# Designing an antibody Fv against urease subunit gamma

The target, urease subunit gamma: MHLSPQEKDKLLIFSAAQLAERRLNRGLKLNYPETVAFLSFQVLEGARDGKSVSQLMSEGTTWLSKKQVMDGISEMVDEVQVEAVFPDGTKLVTIHNPIN

The starting Fv, numbered sequentially along each chain: VH: EVQLVQSGAEVKKPGESLKISCKGSGYIFDLYAIAWVRQMPGKGLEWMGMIDLLDSETRYSPSFQGQVTISADKSITTAYLQWSSLKASDTAMYYCARVYKVFGYLFEYWGQGTLVTVSS VL: DIVMTQTPLSSPVTLGQPASISCRSSQSLEDDRDISLLSWLQQRPGQPPRLLIYKAQFRSSGVPDRFSGSGAGTDFTLKISRVEAEDVGVYYCMQVVQEPFTFGGGTKVEIK

Co-folded model of the target and the binder:
Amino acid sequence: MHLSPQEKDKLLIFSAAQLAERRLNRGLKLNYPETVAFLSFQVLEGARDGKSVSQLMSEGTTWLSKKQVMDGISEMVDEVQVEAVFPDGTKLVTIHNPIN
Amino acid sequence: EVQLVQSGAEVKKPGESLKISCKGSGYIFDLYAIAWVRQMPGKGLEWMGMIDLLDSETRYSPSFQGQVTISADKSITTAYLQWSSLKASDTAMYYCARVYKVFGYLFEYWGQGTLVTVSS
Amino acid sequence: DIVMTQTPLSSPVTLGQPASISCRSSQSLEDDRDISLLSWLQQRPGQPPRLLIYKAQFRSSGVPDRFSGSGAGTDFTLKISRVEAEDVGVYYCMQVVQEPFTFGGGTKVEIK
Repeated sequence: MHLSPQEKDKLLIFSAAQLAERRLNRGLKLNYPETVAFLSFQVLEGARDGKSVSQLMSEGTTWLSKKQVMDGISEMVDEVQVEAVFPDGTKLVTIHNPIN
Repeated sequence: EVQLVQSGAEVKKPGESLKISCKGSGYIFDLYAIAWVRQMPGKGLEWMGMIDLLDSETRYSPSFQGQVTISADKSITTAYLQWSSLKASDTAMYYCARVYKVFGYLFEYWGQGTLVTVSS
Repeated sequence: DIVMTQTPLSSPVTLGQPASISCRSSQSLEDDRDISLLSWLQQRPGQPPRLLIYKAQFRSSGVPDRFSGSGAGTDFTLKISRVEAEDVGVYYCMQVVQEPFTFGGGTKVEIK
């Protein structure tokens, strides 16, 4: 299987985000890589769905609570920055203070 | 593309059993829950309960506890709503909806509905 | 159970004019982050419900920007800035903060 570096990165995010979703559904808290992967995946899917950068930045602060992540993760993840493909082109999405 | 396709309309008599289905496609079935919602003729919406597809845990509205059974078959990505003995008051439209629990119970995708008519 | 009360019961509106629908809950719909877990659904004649707004203010994918949600706690509003013919139907608010999940009685929007 021959994938570009960008395609490999997206597959890794999708796989890690699925694992994170399963942990959340079991009532387990996310670690650092799971948290970043989950948030990044939601940005990528939202962009494909045609949500705007401003919509994703606003919604992103509501996706995870402090109770859904392990102690210390909310302080370690002060932002998540994702380059995402929108219907009208590739744009950078930054979610500030995503875990509250 | 996410789709929820429900089984066809049913005409039944009081006392008969019935099992209606909701087949999901275009998504990872066991990452979500399926809810059932009743709409009696000319009336609003009522949440009946839901099944979490990860562990098959069911939860019922108190109004429907013991009145219906919610179940699923993951191998064919299908959820079910079942009555052991129908009453005339069960005449209604029944919708299934996909629920994303992670985002605080997002009811984004709905089936087309199954009309159940129970009359003698 | 959380009781959801919608007003008005019917909202006849001239095409192109705004519509406003109110929903009031018997208890706060806020979670521990002060996010109100209130959804708005649209049901066009003969169709299943469609999600319009979730968490009181966020539009679901594909929902036109003439729909907006506002409010927090116990008082919520859905606004349609300019009603179009396709907006005819019944609108429901729905709380998802605690089971059983409950709906408002519905508001019928129609063109007069």

All structures and binding outcomes here are computed predictions, and none comes from an experiment.

## Heavy-chain CDR-H3 and light-chain CDR-L1

The first variant changes heavy-chain F to S at position 103, in CDR-H3, and light-chain D to L at position 32, in CDR-L1. Computed binding goes down sharply from the starting design, which remains the reference. There, heavy-chain F103 rests against target F38, Q42 and W63, and light-chain D32 forms a salt bridge with target K67. The variant has no reliable pose, but losing either the hydrophobic bulk or the charge could explain the drop.

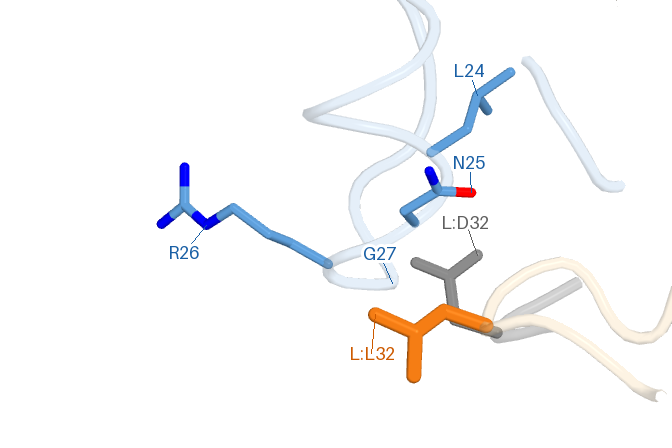
Light-chain D to L at position 32 with target L24, N25, R26 and G27, showing the old side chain in gray, the new in orange and target residues in blue. In every panel, a dashed line is a polar contact in that particular model; the discussion ignores those that don't recur across predictions.

At the same sites, heavy-chain F to L at position 103 and light-chain D to E at position 32 come out ahead in the prediction. The leucine keeps the ring's partners, while the glutamate only grazes target S65 and K67. Heavy-chain Y100 also gains a hydrogen bond to target Q42. An aliphatic side chain thus seems sufficient for this aromatic patch, although neither change is tested alone. This variant becomes the reference.

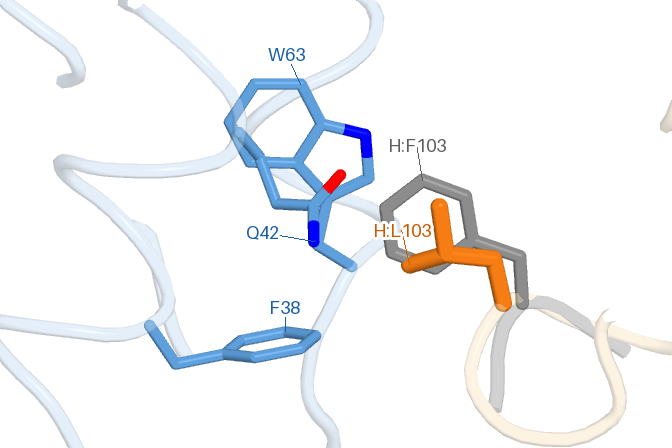
Heavy-chain F to L at position 103, with target F38, Q42 and W63.

## Light-chain CDR-L2 and other contact loops

Heavy-chain I to W at position 28 (CDR-H1) comes with light-chain R to S at position 33 (CDR-L1) and K to S at position 55 (CDR-L2). The variant scores far below the reference and cannot be placed with confidence. In the reference, heavy-chain I28 touches target Q18, and both light-chain residues hydrogen-bond to the backbone of target T62. Serine may be too short to reach it, or tryptophan too bulky for its site.

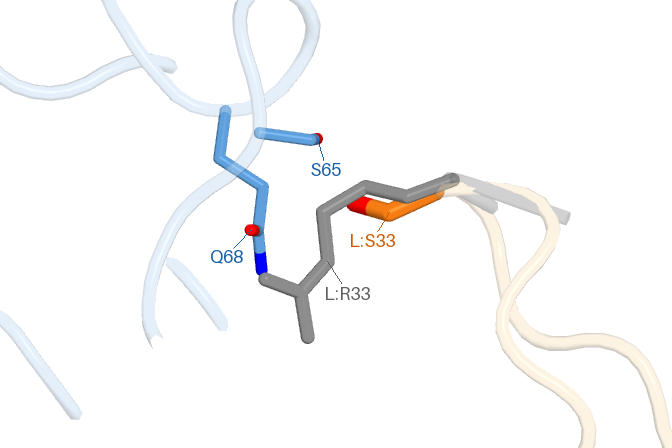
Light-chain R to S at position 33, with target S65 and Q68.

Heavy-chain V to K at position 102 (CDR-H3), with light-chain S to K at position 61 (CDR-L2), is predicted to weaken binding greatly. The reference valine sits against target L24 and F38, and the serine hydrogen-bonds to target D49. A charge beside those hydrophobic residues is a plausible cost, but there is no dependable pose to check this against.

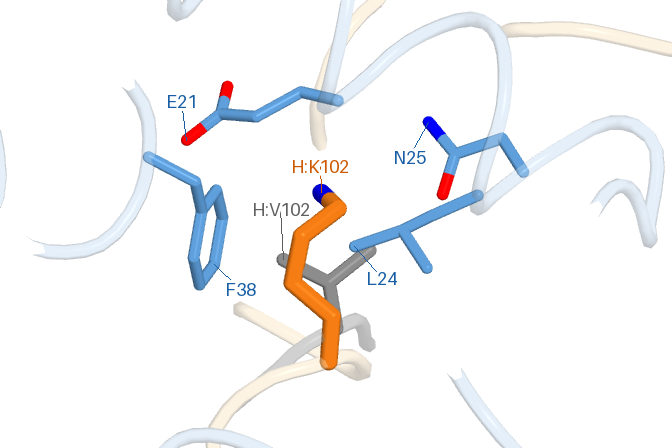
Heavy-chain V to K at position 102, with target E21, L24, N25 and F38.

The next variant combines heavy-chain Y to Q at position 100 (CDR-H3) with light-chain R to V at position 33 and S to Y at position 61. It is expected to be a much weaker binder. The replaced side chains hydrogen-bond to target E21, Q42, T62 and D49, so several polar anchors may go at once. The new pose is too uncertain to say which matters most.

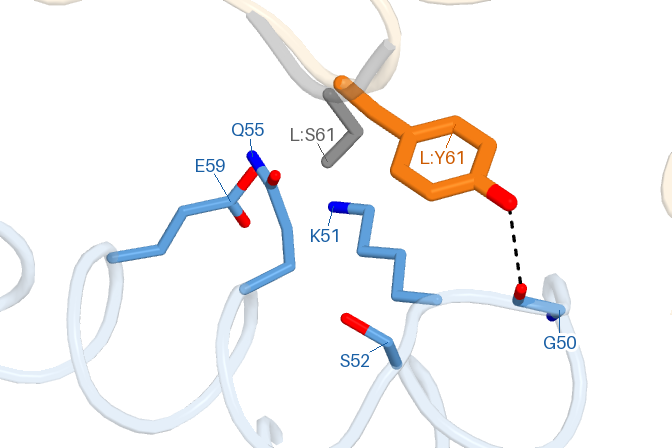
Light-chain S to Y at position 61, with target K51, Q55 and E59.

## The heavy chain along the target helix from Q18 to R26

Heavy-chain L to Y at position 31 (CDR-H1), L to A at position 54 (CDR-H2) and L to F at position 103 together come out behind in the prediction. The tyrosine adds a hydrogen bond to the backbone of target Q18, the alanine no longer reaches target R26, and phenylalanine keeps leucine's partners. Meanwhile heavy-chain I28 leaves target Q18, and heavy-chain D30 loses its salt bridge to target R22. The new contacts apparently do not repay these losses.

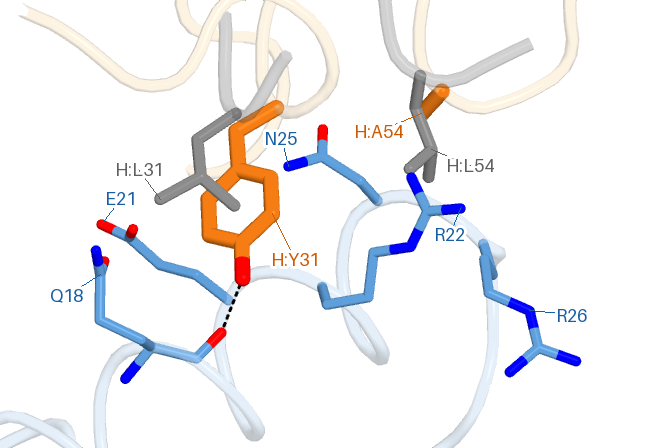
Heavy-chain L to Y at position 31 and L to A at position 54, with target Q18, E21, R22, N25 and R26.

With heavy-chain D to E at position 30, L to E at position 31 and L to E at position 54, computed binding goes down steeply. Heavy-chain E31 and E54 form salt bridges with target R22 and R26, respectively, but position 30 loses its own, and E31 lies close to the negative charge of target E21. This helix carries both charges, so an acid that attracts one residue may repel its neighbor.

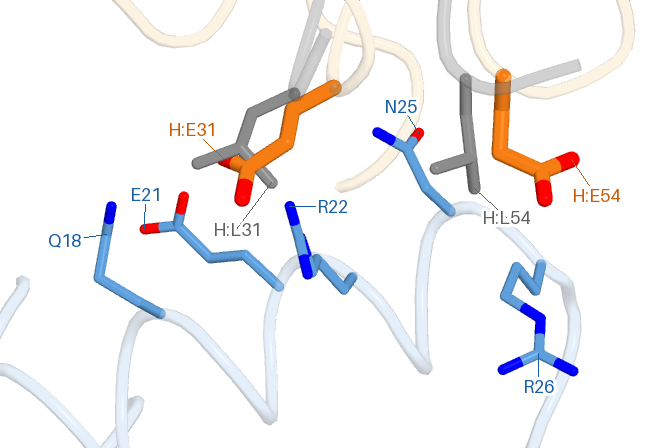
Heavy-chain L to E at positions 31 and 54, with target E21, R22, N25 and R26.

Heavy-chain A to L at position 33 (CDR-H1), D to N at position 52 (CDR-H2) and Y to H at position 100 leave computed binding about level, so the reference stands. Position 33 has no lasting target contact either way, and the asparagine only brushes target N25. Histidine keeps the hydrogen bond to target E21 but not to Q42, suggesting that the latter is dispensable here.

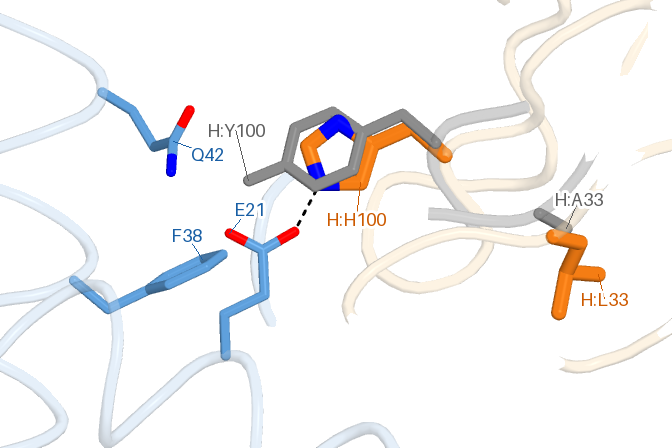
Heavy-chain Y to H at position 100 and A to L at position 33, with target E21, F38 and Q42.

Within CDR-H3, heavy-chain Y to G at position 100, V to T at position 102 and L to S at position 103 score far below the reference. Neither glycine nor serine holds a steady contact. Threonine hydrogen-bonds to target E21 and stays against L24, but leaves F38. The likely cost is the loss of side chains large enough to cover the surface around target E21, F38 and W63.

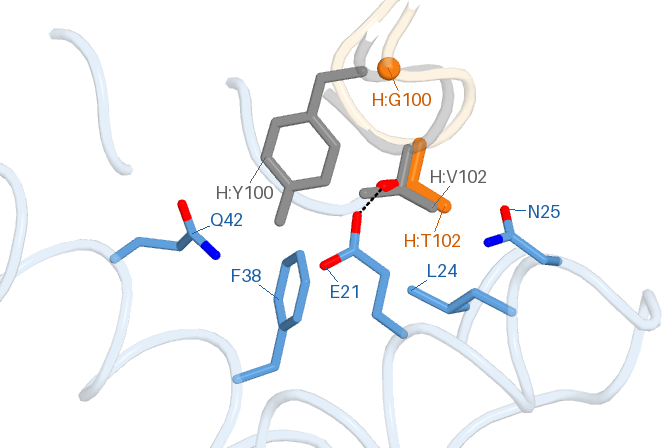
Heavy-chain V to T at position 102 and Y to G at position 100, with target E21, L24, F38 and Q42.

Heavy-chain I to T at position 28, L to E at position 54 and E to Q at position 108 (CDR-H3) are predicted to strengthen binding, and all enter the reference. Threonine replaces packing against target Q18 with a hydrogen bond. Position 54 trades packing against target N25 and R26 for a salt bridge with R22, while position 108 stays out of steady contact. The polar pairings plausibly help. Heavy-chain E54 also appears in the earlier all-glutamate variant, which points to positions 30 and 31 as the likelier trouble there.

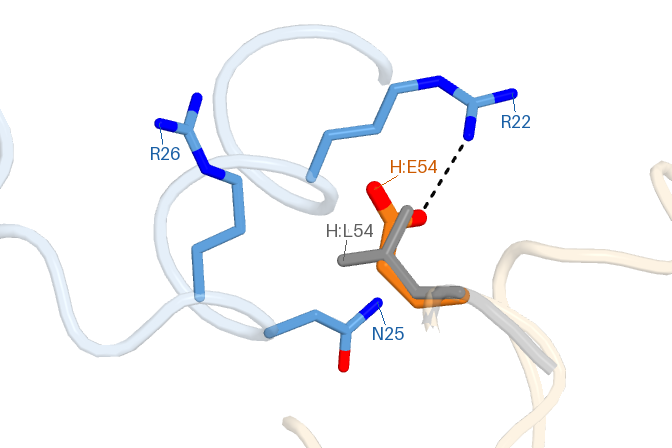
Heavy-chain L to E at position 54, with target R22, N25 and R26.

## Around target E21 and T62

Heavy-chain Y to R at position 100 and light-chain I to V at position 35 (CDR-L1) come out about even in the prediction and are not kept. Arginine turns the hydrogen bond with target E21 into a salt bridge and still reaches Q42, while valine rests on target T62 as isoleucine does. Light-chain R33 loses a hydrogen bond to the backbone of target L64, so gains and losses may cancel.

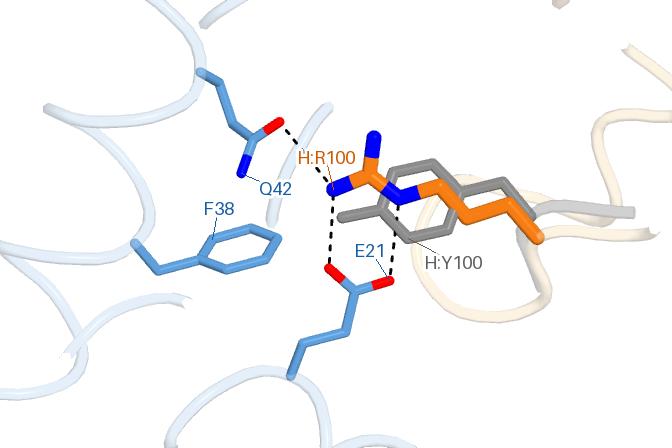
Heavy-chain Y to R at position 100, with target E21, F38 and Q42.

After heavy-chain V to T at position 102 and light-chain R to H at position 59 (CDR-L2), computed binding is essentially unchanged, and the reference stays. Threonine, similar in shape to valine, keeps target F38 and hydrogen-bonds to E21, though it leaves L24. Light-chain position 59 goes from glancing contacts to a backbone hydrogen bond with target Q55. Since threonine is tolerated here, its earlier glycine and serine companions probably account for that variant's drop.

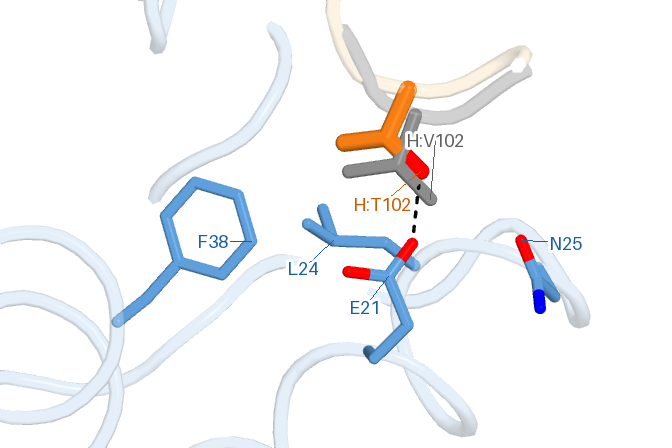
Heavy-chain V to T at position 102, with target E21, L24, N25 and F38.

A variant with heavy-chain E to Q at position 54 and K to S at position 101, plus light-chain R to Y at position 33, is expected to be a far weaker binder. The pose shifts. Light-chain position 33 now hydrogen-bonds to the target backbone at L24 and L28 instead of T62 and L64. Heavy-chain positions 30 and 54 lose their salt bridges to target R22, while position 101 still only skims target N25. Every variant replacing light-chain R33 falls far behind, suggesting an anchoring role, though it is never changed alone.

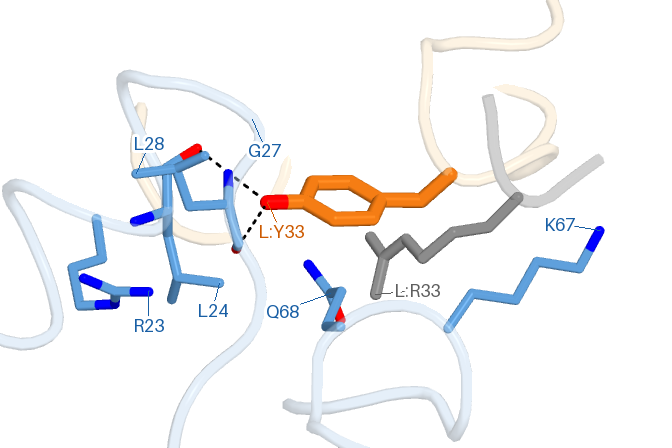
Light-chain R to Y at position 33, with target L24, G27, L28, K67 and Q68.

Pairing heavy-chain D to N at position 52 with Y to R at position 100 scores slightly above the reference, and both changes are carried forward. Position 52 has no stable contact before or after. Arginine again forms a salt bridge with target E21 and keeps Q42, and heavy-chain V102 gains contact with target E21. Charge pairing may help, but the same arginine gives no net gain in its earlier combination.

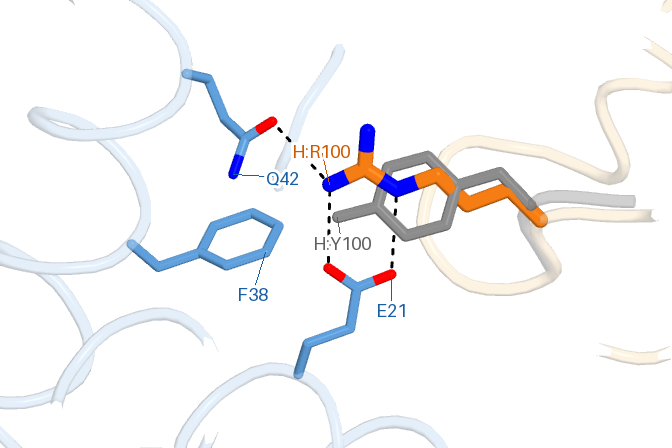
Heavy-chain Y to R at position 100, shown beside target E21, F38 and Q42.

Heavy-chain T to K at position 28 and light-chain K to S at position 55 are predicted to weaken binding. The new lysine touches target Q18 without threonine's hydrogen bond and brings a positive charge near target R22. The serine gives up all of the old lysine's contacts with target T62. Repulsion and lost reach could each contribute.

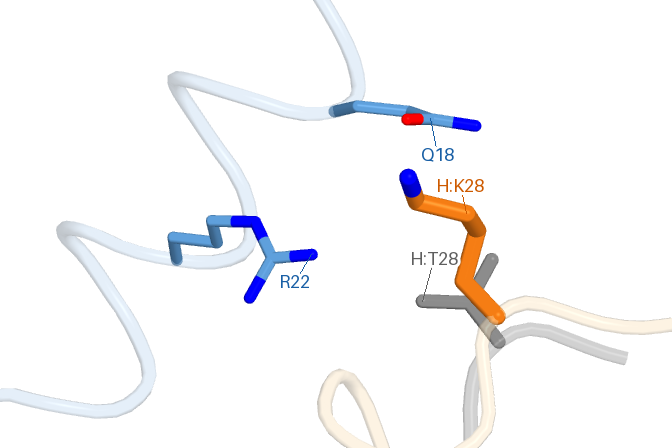
Heavy-chain T to K at position 28, with target Q18 and R22.

With heavy-chain A to L at position 33, L to A at position 53 (CDR-H2) and G to D at position 104 (CDR-H3), computed binding goes up slightly, and the changes are kept. None of the old residues contacts the target steadily, and of the new ones only aspartate grazes it, at T62. Heavy-chain K101 gains a hydrogen bond to the backbone of target N25, while heavy-chain L103 leaves target F38 and light-chain R33 leaves target L64. These contacts do not clearly explain the gain.

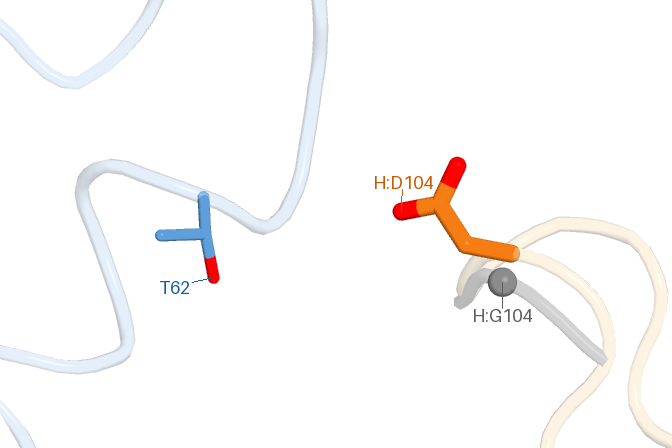
Heavy-chain G to D at position 104, with target T62.

## The whole interface

This last variant is the best overall, far ahead of the start in the prediction: VH: EVQLVQSGAEVKKPGESLKISCKGSGYTFDLYLIAWVRQMPGKGLEWMGMINAEDSETRYSPSFQGQVTISADKSITTAYLQWSSLKASDTAMYYCARVRKVLDYLFQYWGQGTLVTVSS VL: DIVMTQTPLSSPVTLGQPASISCRSSQSLEDERDISLLSWLQQRPGQPPRLLIYKAQFRSSGVPDRFSGSGAGTDFTLKISRVEAEDVGVYYCMQVVQEPFTFGGGTKVEIK

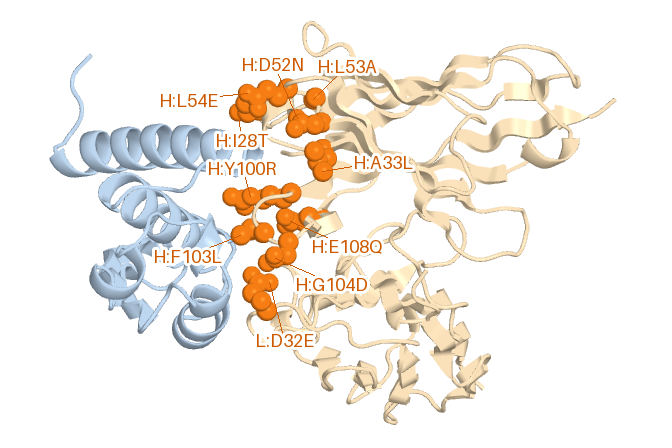
The final complex, with the target in pale blue, the binder in pale orange and side chains that differ from the start as orange spheres.

Along the target helix from Q18 to R26, the predictions favor a small hydrogen-bonding residue at heavy-chain position 28, aspartate at 30 and leucine at 31. Glutamate suits heavy-chain position 54, although its salt bridge is not among the final contacts. In CDR-H3, they favor a residue at 100 that reaches target E21 (arginine, tyrosine or histidine), compact valine or threonine at 102 against target F38, and a hydrophobic residue such as leucine at 103 against target W63.

On the light chain, they favor keeping the long, basic R33 and K55, which hydrogen-bond to the backbone of target T62. Light-chain I35 and F58 lie against that same threonine, while light-chain E32 pairs with target K67, Y54 with target K51 and E59, and S61 with target D49.

The predictions disfavor serine at heavy-chain position 103, lysine at 28 or 102, an acid at 31, and replacing light-chain R33 or K55. Because every variant combines changes, each of these preferences remains an inference.